Engineer: The target is a lipocalin-like domain-containing protein from Flavobacteriales, possibly just one domain of it.

Its sequence is: MKYLALLSLLATFALSSCNKYSEGPNFSLLTRKARITNDRVLESYTKDGTDLYDATYEMNLSIEKDGTYSKSIITPNLGQLQSTTSHGTWEFTESQASISLLEDGMLLGESYEIIMLKNNELKLRQTDFNNSDFDWKFYSN

The starting design, a 94-residue minibinder, is: MKEYEFESPKVYIVAYIKIKKDEKIDKFAAILEITLIIKDSSDGGSSEESGIIKVSDKVDNEEIARKKAIEKLKKILKKLFEKLGEPIPDLDFD

Predicted starting complex, target first:
Amino acid sequence: MKYLALLSLLATFALSSCNKYSEGPNFSLLTRKARITNDRVLESYTKDGTDLYDATYEMNLSIEKDGTYSKSIITPNLGQLQSTTSHGTWEFTESQASISLLEDGMLLGESYEIIMLKNNELKLRQTDFNNSDFDWKFYSN
Amino acid sequence: MKEYEFESPKVYIVAYIKIKKDEKIDKFAAILEITLIIKDSSDGGSSEESGIIKVSDKVDNEEIARKKAIEKLKKILKKLFEKLGEPIPDLDFD
């Protein structure tokens, strides 16, 4: 009975943590904060599902538990790789349905809807005023 | 679509609220767009920041969606004017 009762408790806990994000996960034992804090690399960029990803473009996104983030963008320029890094603070918004990235020196944060927040995958969305969805999908090891 | 405008010695702000219906689930959500023009930037001229916020609550009523977006706008304006060191403007609007 001990192990059966424990299994029932775990199942109940798991069900209460599902379906916050439309593309998953269906189940996780990690908090949303634990899942979102990670070092990530951009895997895809789409507009309404159409691939806009440029293979010469690279983006790294690091989200830390202390409420800071950094974003590095690497692009070719005149035959050389150019790297820019920005820093700022992040926070959950909209009852954890979104995050806001406030770059240092800016007054307004950039708001992103969280579409998927798995242990190794993150999908962020911005919807423009014409209702087009721009999605950034990131992965981590 | 509803437009809001705020001006002070340091900034000019225009905000727009647009209500969108998700036909698949028959619910409403609001999109809040804010444009901020900083009049006395460190560069000796004006600078501009903008952002779009999808207010995430899917609700059955367009007016509730609008009220949620207005509440979000008021919160953003309060934080913004605190950062600027200016008096918070009259936020009694709808």
């Amino acid at each position: 009975m001990k192990y059966l009762a424990l299994l029932s408790l775990l199942a109940t806990f798991a069900l209460s943590s599902c379906n916050k994000y439309s593309e998953g996960p269906n189940f996780s034992l990690l908090t949303r904060k634990a899942r979102i804090t990670n070092d990530r690399v951009l895997e895809s960029y789409t507009k309404d599902g159409t691939d806009l990803y440029d293979a010469t473009y690279e983006m790294n996104l690091s989200i830390e538990k202390d409420g800071t983030y950094s974003k590095s963008i690497i692009t070719p320029n005149l035959g050389q790789l150019q790297s820019t890094t920005s820093h700022g603070t992040w926070e959950f918004t909209e009852s954890q349905a979104s995050i806001s990235l406030l770059e240092d020196g800016m007054l307004l944060g950039e708001s992103y809807e969280i579409i998927m927040l798995k242990n190794n995958e993150l999908k962020l969305r911005q919807t423009d005023f014409n209702n087009s969805d721009f999605d950034w999908k990131f992965y981590s090891n | 679509m509803k437009e809001y405008e705020f001006e002070s010695p340091k900034v000019y702000i225009v905000a727009y609220i647009k209500i969108k219906k998700d036909e698949k689930i028959d619910k409403f959500a609001a999109i809040l767009e804010i444009t901020l023009i900083i009049k006395d930037s460190s560069d000796g001229g004006s600078s501009e920041e903008s952002g779009i916020i999808k207010v995430s609550d899917k609700v059955d009523n367009e007016e509730i969606a609008r009220k949620k977006a207005i509440e979000k706008l008021k919160k953003i304006l309060k934080k913004l004017f605190e950062k600027l060191g200016e008096p918070i403007p009259d936020l009694d609007f709808d």

Where does it sit?

Analyst: On target strands and loops that offer hydrophobic Leu107, Leu108 and Phe129 alongside acidic Glu94 and Glu113. Every structure and binding effect we discuss is computed, not measured. Each design is built on and compared with the reference, the best so far.

Engineer: What is the expected affinity change for K72F/L84F?

Analyst: A large decrease. In the binder's helix, Lys72 forms a salt bridge with target Glu94, and Leu84 grazes target Leu107. Phenylalanine cannot keep that bridge, but the variant has no reliable placement, and neither change can be blamed alone.

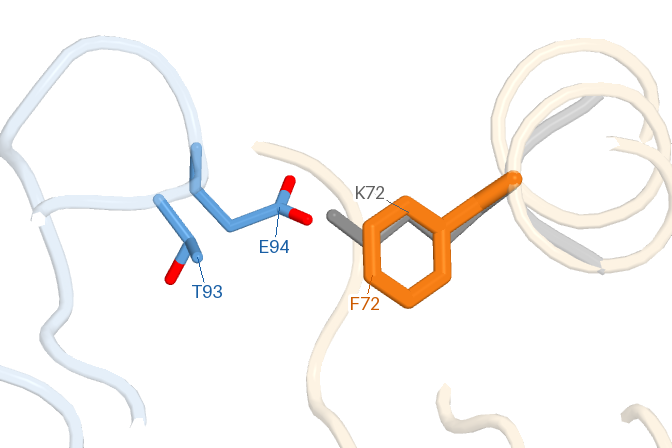
K72F overlaid on the earlier pose near target Thr93 and Glu94, with the old side chain gray, the new orange and target residues blue. Each close-up shows one of several predicted models, with close polar atoms joined by dashes; the text follows the consensus of the predictions, so the two can differ.

Engineer: Does A15R do anything to binding at all?

Analyst: Yes, it greatly weakens predicted binding. Ala15, on the binder's second strand, has no steady target contact, so contacts don't explain why the variant lacks a credible pose. Arginine might disturb the binder's own fold.

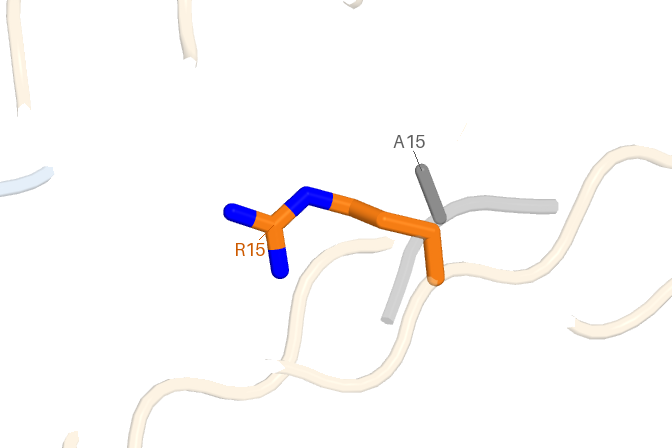
A15R, with no target residue close enough to draw.

Engineer: True or false: K54R binds less tightly than the reference.

Analyst: True, as predicted. Lys54, on the binder's fourth strand, pairs with target Glu113. Arginine keeps that salt bridge and adds hydrogen bonds to target Ser111 and Thr127. Losses elsewhere may outweigh the gains: binder Ile38 leaves target Leu107, and binder Lys72 loses its bridge.

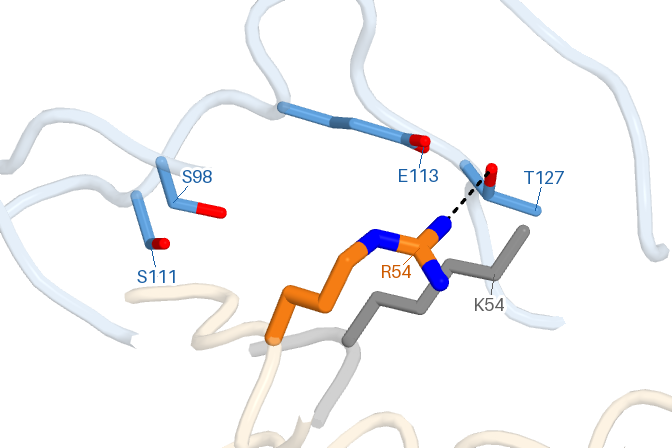
K54R with target Ser98, Ser111, Glu113 and Thr127.

Engineer: Is it true that I38F/K83Y would leave binding unaffected?

Analyst: No, predicted binding drops sharply. Binder Ile38, on the third strand, and Lys83, on the helix, both rest against target Leu107. The variant has no dependable pose, perhaps because the rings crowd that leucine.

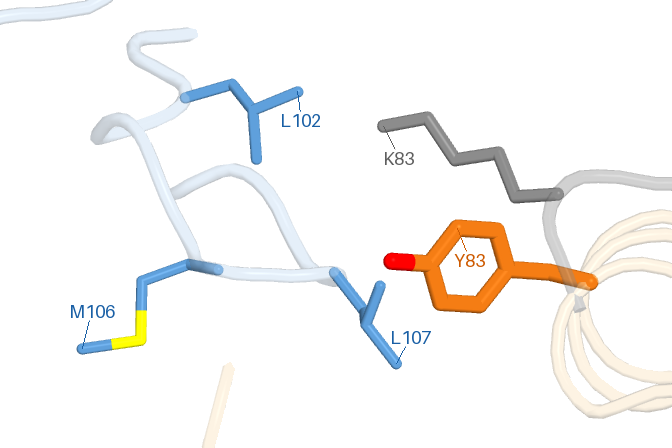
K83Y with target Leu102, Met106 and Leu107.

Engineer: Is E49W a stronger or weaker binder than the reference?

Analyst: Much weaker, by prediction. Glu49, on the binder's fourth strand, lies against target Met106 and Leu107 and hydrogen-bonds to the backbone of Leu107 and Leu108. Tryptophan yields no convincing complex; it probably cannot reproduce that polar fit.

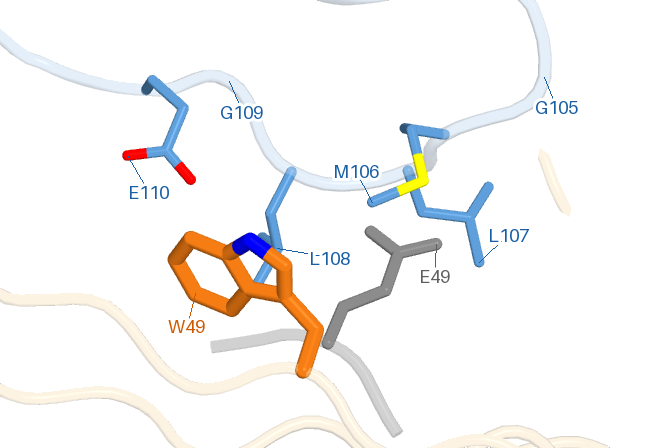
E49W overlaid on the earlier pose, beside target Gly105 through Glu110.

Engineer: Hypothetically, would K72R make binding worse or better?

Analyst: Neither, as modelled. Arginine keeps the helix's salt bridge to target Glu94 and adds contact with Thr93. Either positive side chain seems to serve.

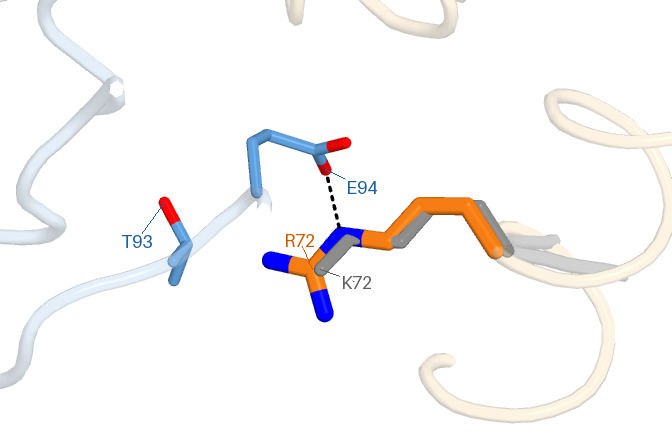
K72R with target Thr93 and Glu94.

Engineer: What affinity change is expected for S56R?

Analyst: A decrease. Ser56, in a binder loop, hydrogen-bonds to the backbone of target Glu94. Arginine bonds to Glu94 through its own backbone and leans on it and target Ala97. The added contacts don't explain the decline.

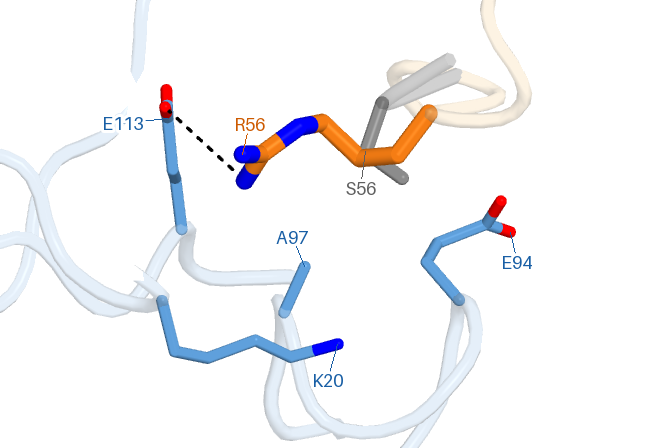
S56R with target Lys20, Glu94, Ala97 and Glu113.

Engineer: Does I53R/K54R affect binding at all?

Analyst: Yes, it weakens computed binding. On the binder's fourth strand, position 53 only skims the target before and after, while 54 loses its salt bridge to target Glu113. K54R also fares worse alone, so the part I53R plays is unclear.

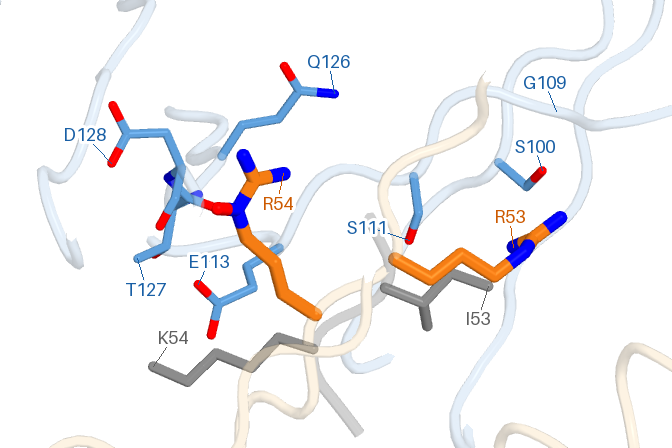
I53R/K54R with target residues including Ser111, Glu113 and Thr127.

Engineer: True or false: S50Y/L84Y binds less tightly than the reference.

Analyst: True, far less tightly in the prediction. Binder Ser50 brushes target Leu108 and Glu110, and binder Leu84 brushes Leu107. With the tyrosines, no trustworthy pose emerges, suggesting that light contact need not mean room for rings.

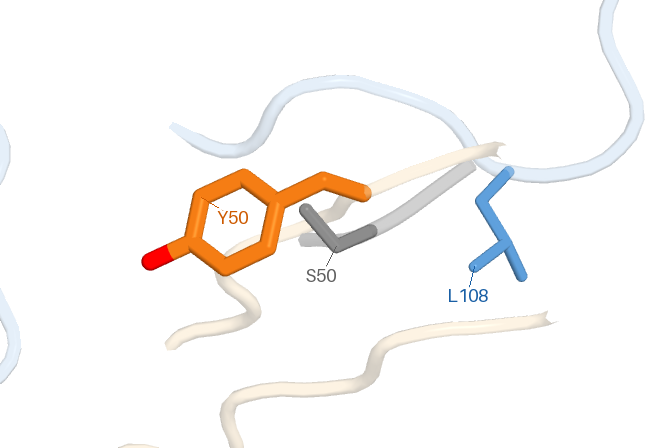
S50Y with target Leu108.

Engineer: Would M1Q leave binding unaffected?

Analyst: Yes, predicted binding is essentially unaffected. The binder's first residue touches target Phe129 either way, so methionine's hydrophobicity appears dispensable.

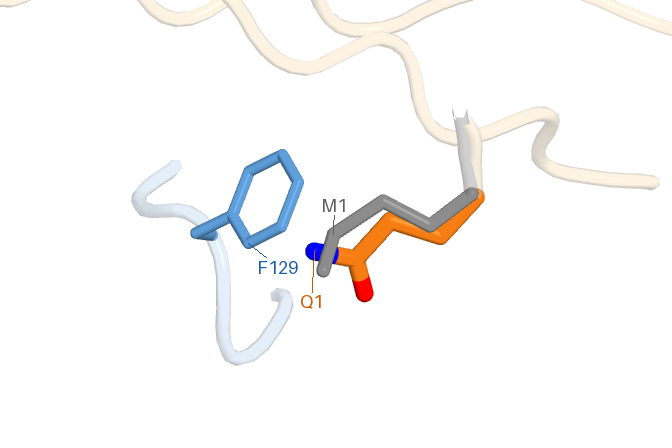
M1Q with target Phe129.

Engineer: Is V55I stronger or weaker than the reference?

Analyst: Stronger, as computed, and it becomes the reference. This binder loop residue only grazes target Glu94 in either form, but its neighbors gain hydrogen bonds: Lys54 to target Thr127, and Ser56 to Glu94. The extra carbon may settle this segment, although binder Lys18 and Ile31 leave target Phe129.

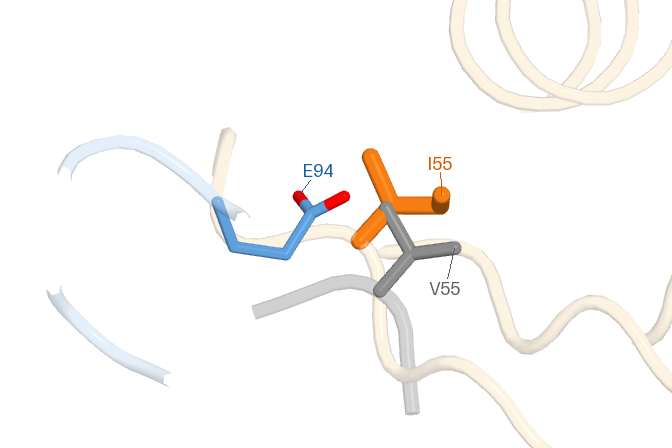
V55I with target Glu94.

Engineer: Would adding L36A/S56F make binding worse or better?

Analyst: Far worse, by prediction. Shortening Leu36 on the binder's third strand removes its packing against target Leu107. Binder Phe56 spreads across target Glu94, Ala97, Ser98 and Glu113 but loses serine's hydrogen bonds. Either loss could matter.

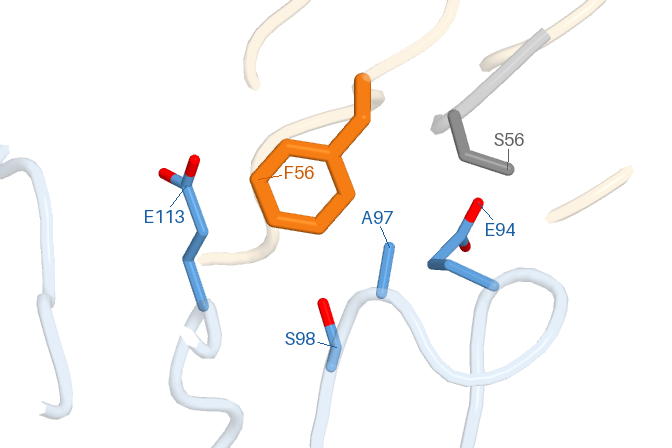
S56F with target Glu94, Ala97, Ser98 and Glu113.

Engineer: What is the expected affinity change for I52V/K54N?

Analyst: A decrease. Binder Ile52 sits against target Asp128 and Phe129, while binder Lys54 bonds with target Glu113 and Thr127. Both shorter replacements hardly reach the target, so length, charge or both probably count.

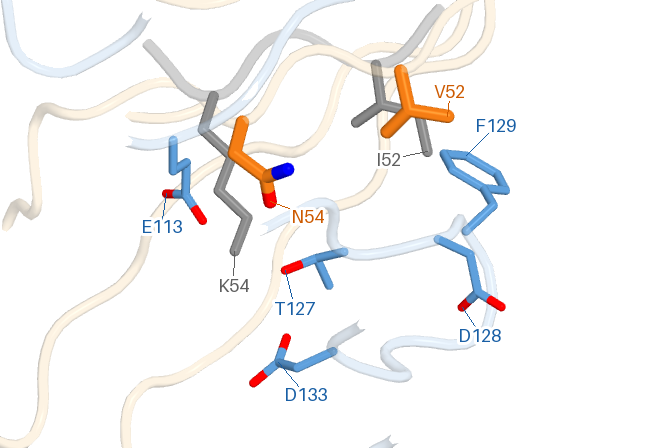
I52V/K54N with target Glu113, Thr127, Asp128, Phe129 and Asp133.

Engineer: Does I52Y/L84W do anything to binding?

Analyst: Yes, it severely weakens predicted binding. In the reference, binder Ile52 meets target Asp128 and Phe129, and binder Leu84 now meets Leu107. The variant cannot be placed reliably; one or both aromatics may be too bulky.

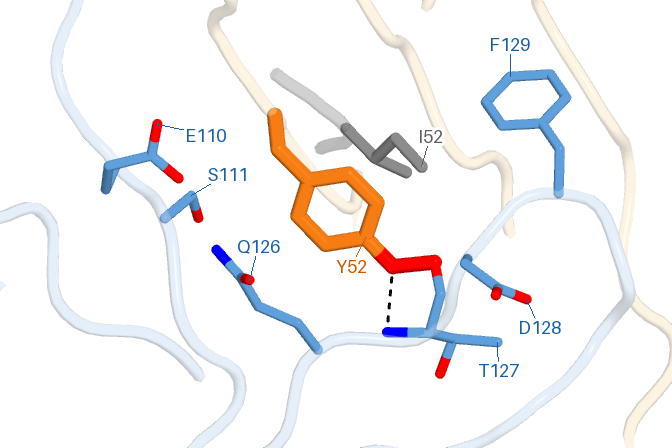
I52Y with target residues including Ser111, Asp128 and Phe129.

Engineer: True or false: E49P binds less tightly than the reference.

Analyst: True, and the predicted loss is large. Proline gives up glutamate's packing and hydrogen bonds at the target's Leu107 loop, only skimming target Glu110, and the pose shifts. Together with E49W, this suggests that glutamate's bonds anchor the binder. Proline may also distort the strand.

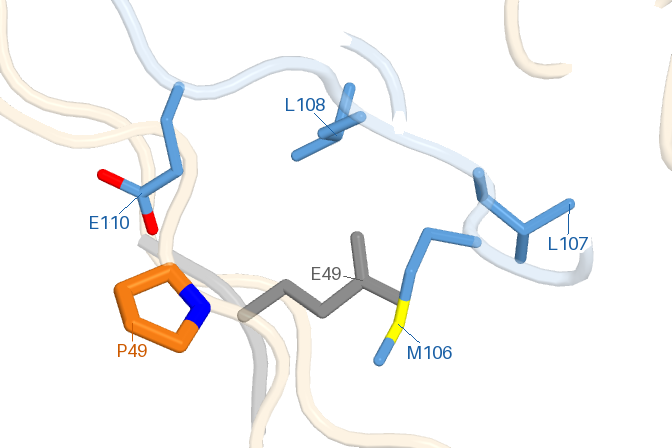
E49P with target Met106, Leu107, Leu108 and Glu110.

Engineer: Is it true that K20F would leave binding unaffected?

Analyst: Yes, essentially, as modelled. Lys20, on the binder's second strand, has no steady contact in the reference. Phenylalanine reaches target Asn130 and Asn131, and packing around target Phe129 grows, but binder Lys54 loses its salt bridge and hydrogen bond. These effects may cancel.

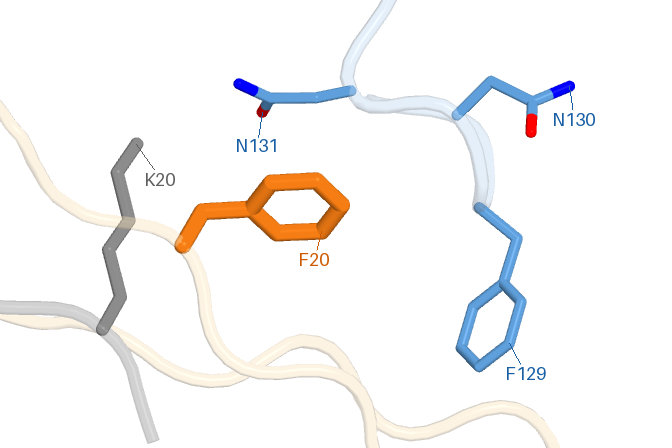
K20F with target Phe129, Asn130 and Asn131.

Engineer: Is G51T/K83R a stronger or weaker binder than the reference?

Analyst: Stronger, by prediction, so both changes join V55I in the reference. Gly51, on the binder's fourth strand, scarcely meets target Leu108; threonine nestles against it and hydrogen-bonds to the backbone of target Gly109 and Ser111. Binder Arg83 keeps lysine's contact with target Leu107, bonds to its backbone and reaches Leu102. Both combine packing with backbone bonding, which plausibly suits this loop, but their contributions cannot be separated.

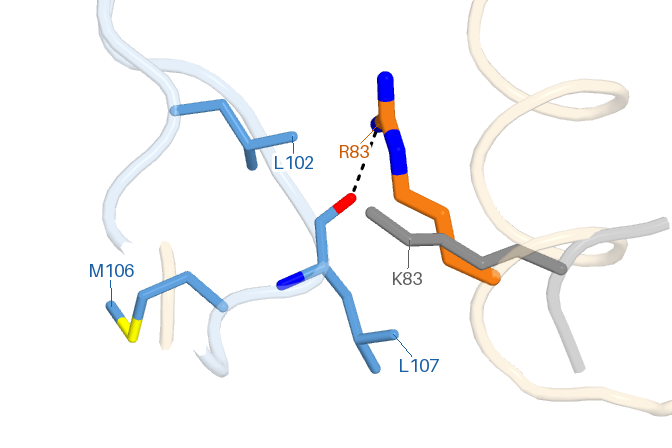
K83R with target Leu102, Met106 and Leu107.

Engineer: Hypothetically, would L36M/L80R make binding worse or better?

Analyst: Much worse, as computed. Binder Met36 retains leucine's contacts with target Leu107 and Leu108. On the helix, Arg80 presses against both, where Leu80 only brushes them, and bonds to Leu107's backbone. However, binder Arg83 loses its packing against target Leu102 and Leu107. The nearby arginines may compete, though methionine could contribute too.

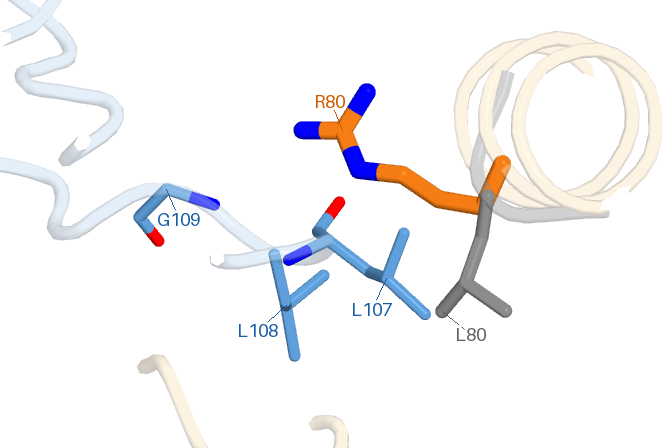
L80R with target Leu107, Leu108 and Gly109.

Engineer: What affinity change is expected for E33A?

Analyst: None to speak of, so the reference stays. Position 33, on the binder's third strand, touches target Phe129 as either residue, and binder Met1, Tyr16 and Lys18 regain contact with that ring. The carboxylate seems unnecessary.

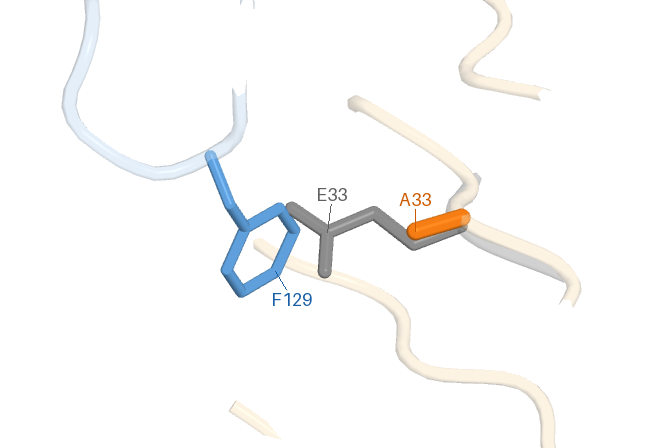
E33A with target Phe129.

Engineer: Which design is best overall?

Analyst: G51T/V55I/K83R, with a confidently modelled interface and far better predicted binding than the start.

Its sequence is: MKEYEFESPKVYIVAYIKIKKDEKIDKFAAILEITLIIKDSSDGGSSEESTIIKISDKVDNEEIARKKAIEKLKKILKKLFERLGEPIPDLDFD

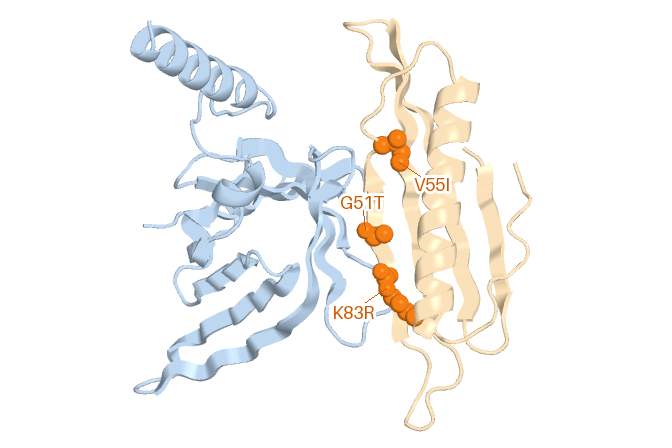
The final complex, with the target pale blue, the binder pale orange and the G51T/V55I/K83R side chains as orange spheres.

Engineer: What does this target want from a binder?

Analyst: The predictions favor enclosing target Leu107 and Leu108 while hydrogen-bonding to the nearby backbone. On the binder, aliphatic Ile34, Leu36, Ile38 and Leu84 supply packing, and Glu49, with the jointly introduced Thr51 and Arg83, supplies the bonds. Further along the binder, they favor Ile52 against target Asp128 and Phe129, Lys54 facing target Glu113, and isoleucine at 55. Target Glu94 is best met by small, polar Ser56 and a positive side chain at 72.

Binder positions 1, 20 and 33 tolerate the changes tried. The predictions disfavor tryptophan or proline at 49 and arginine at 15, 54 or 56. They also disfavor the paired changes that bring aromatics or Arg80 beside the target's leucine loop. Extra contacts seem to help only when the existing anchors survive.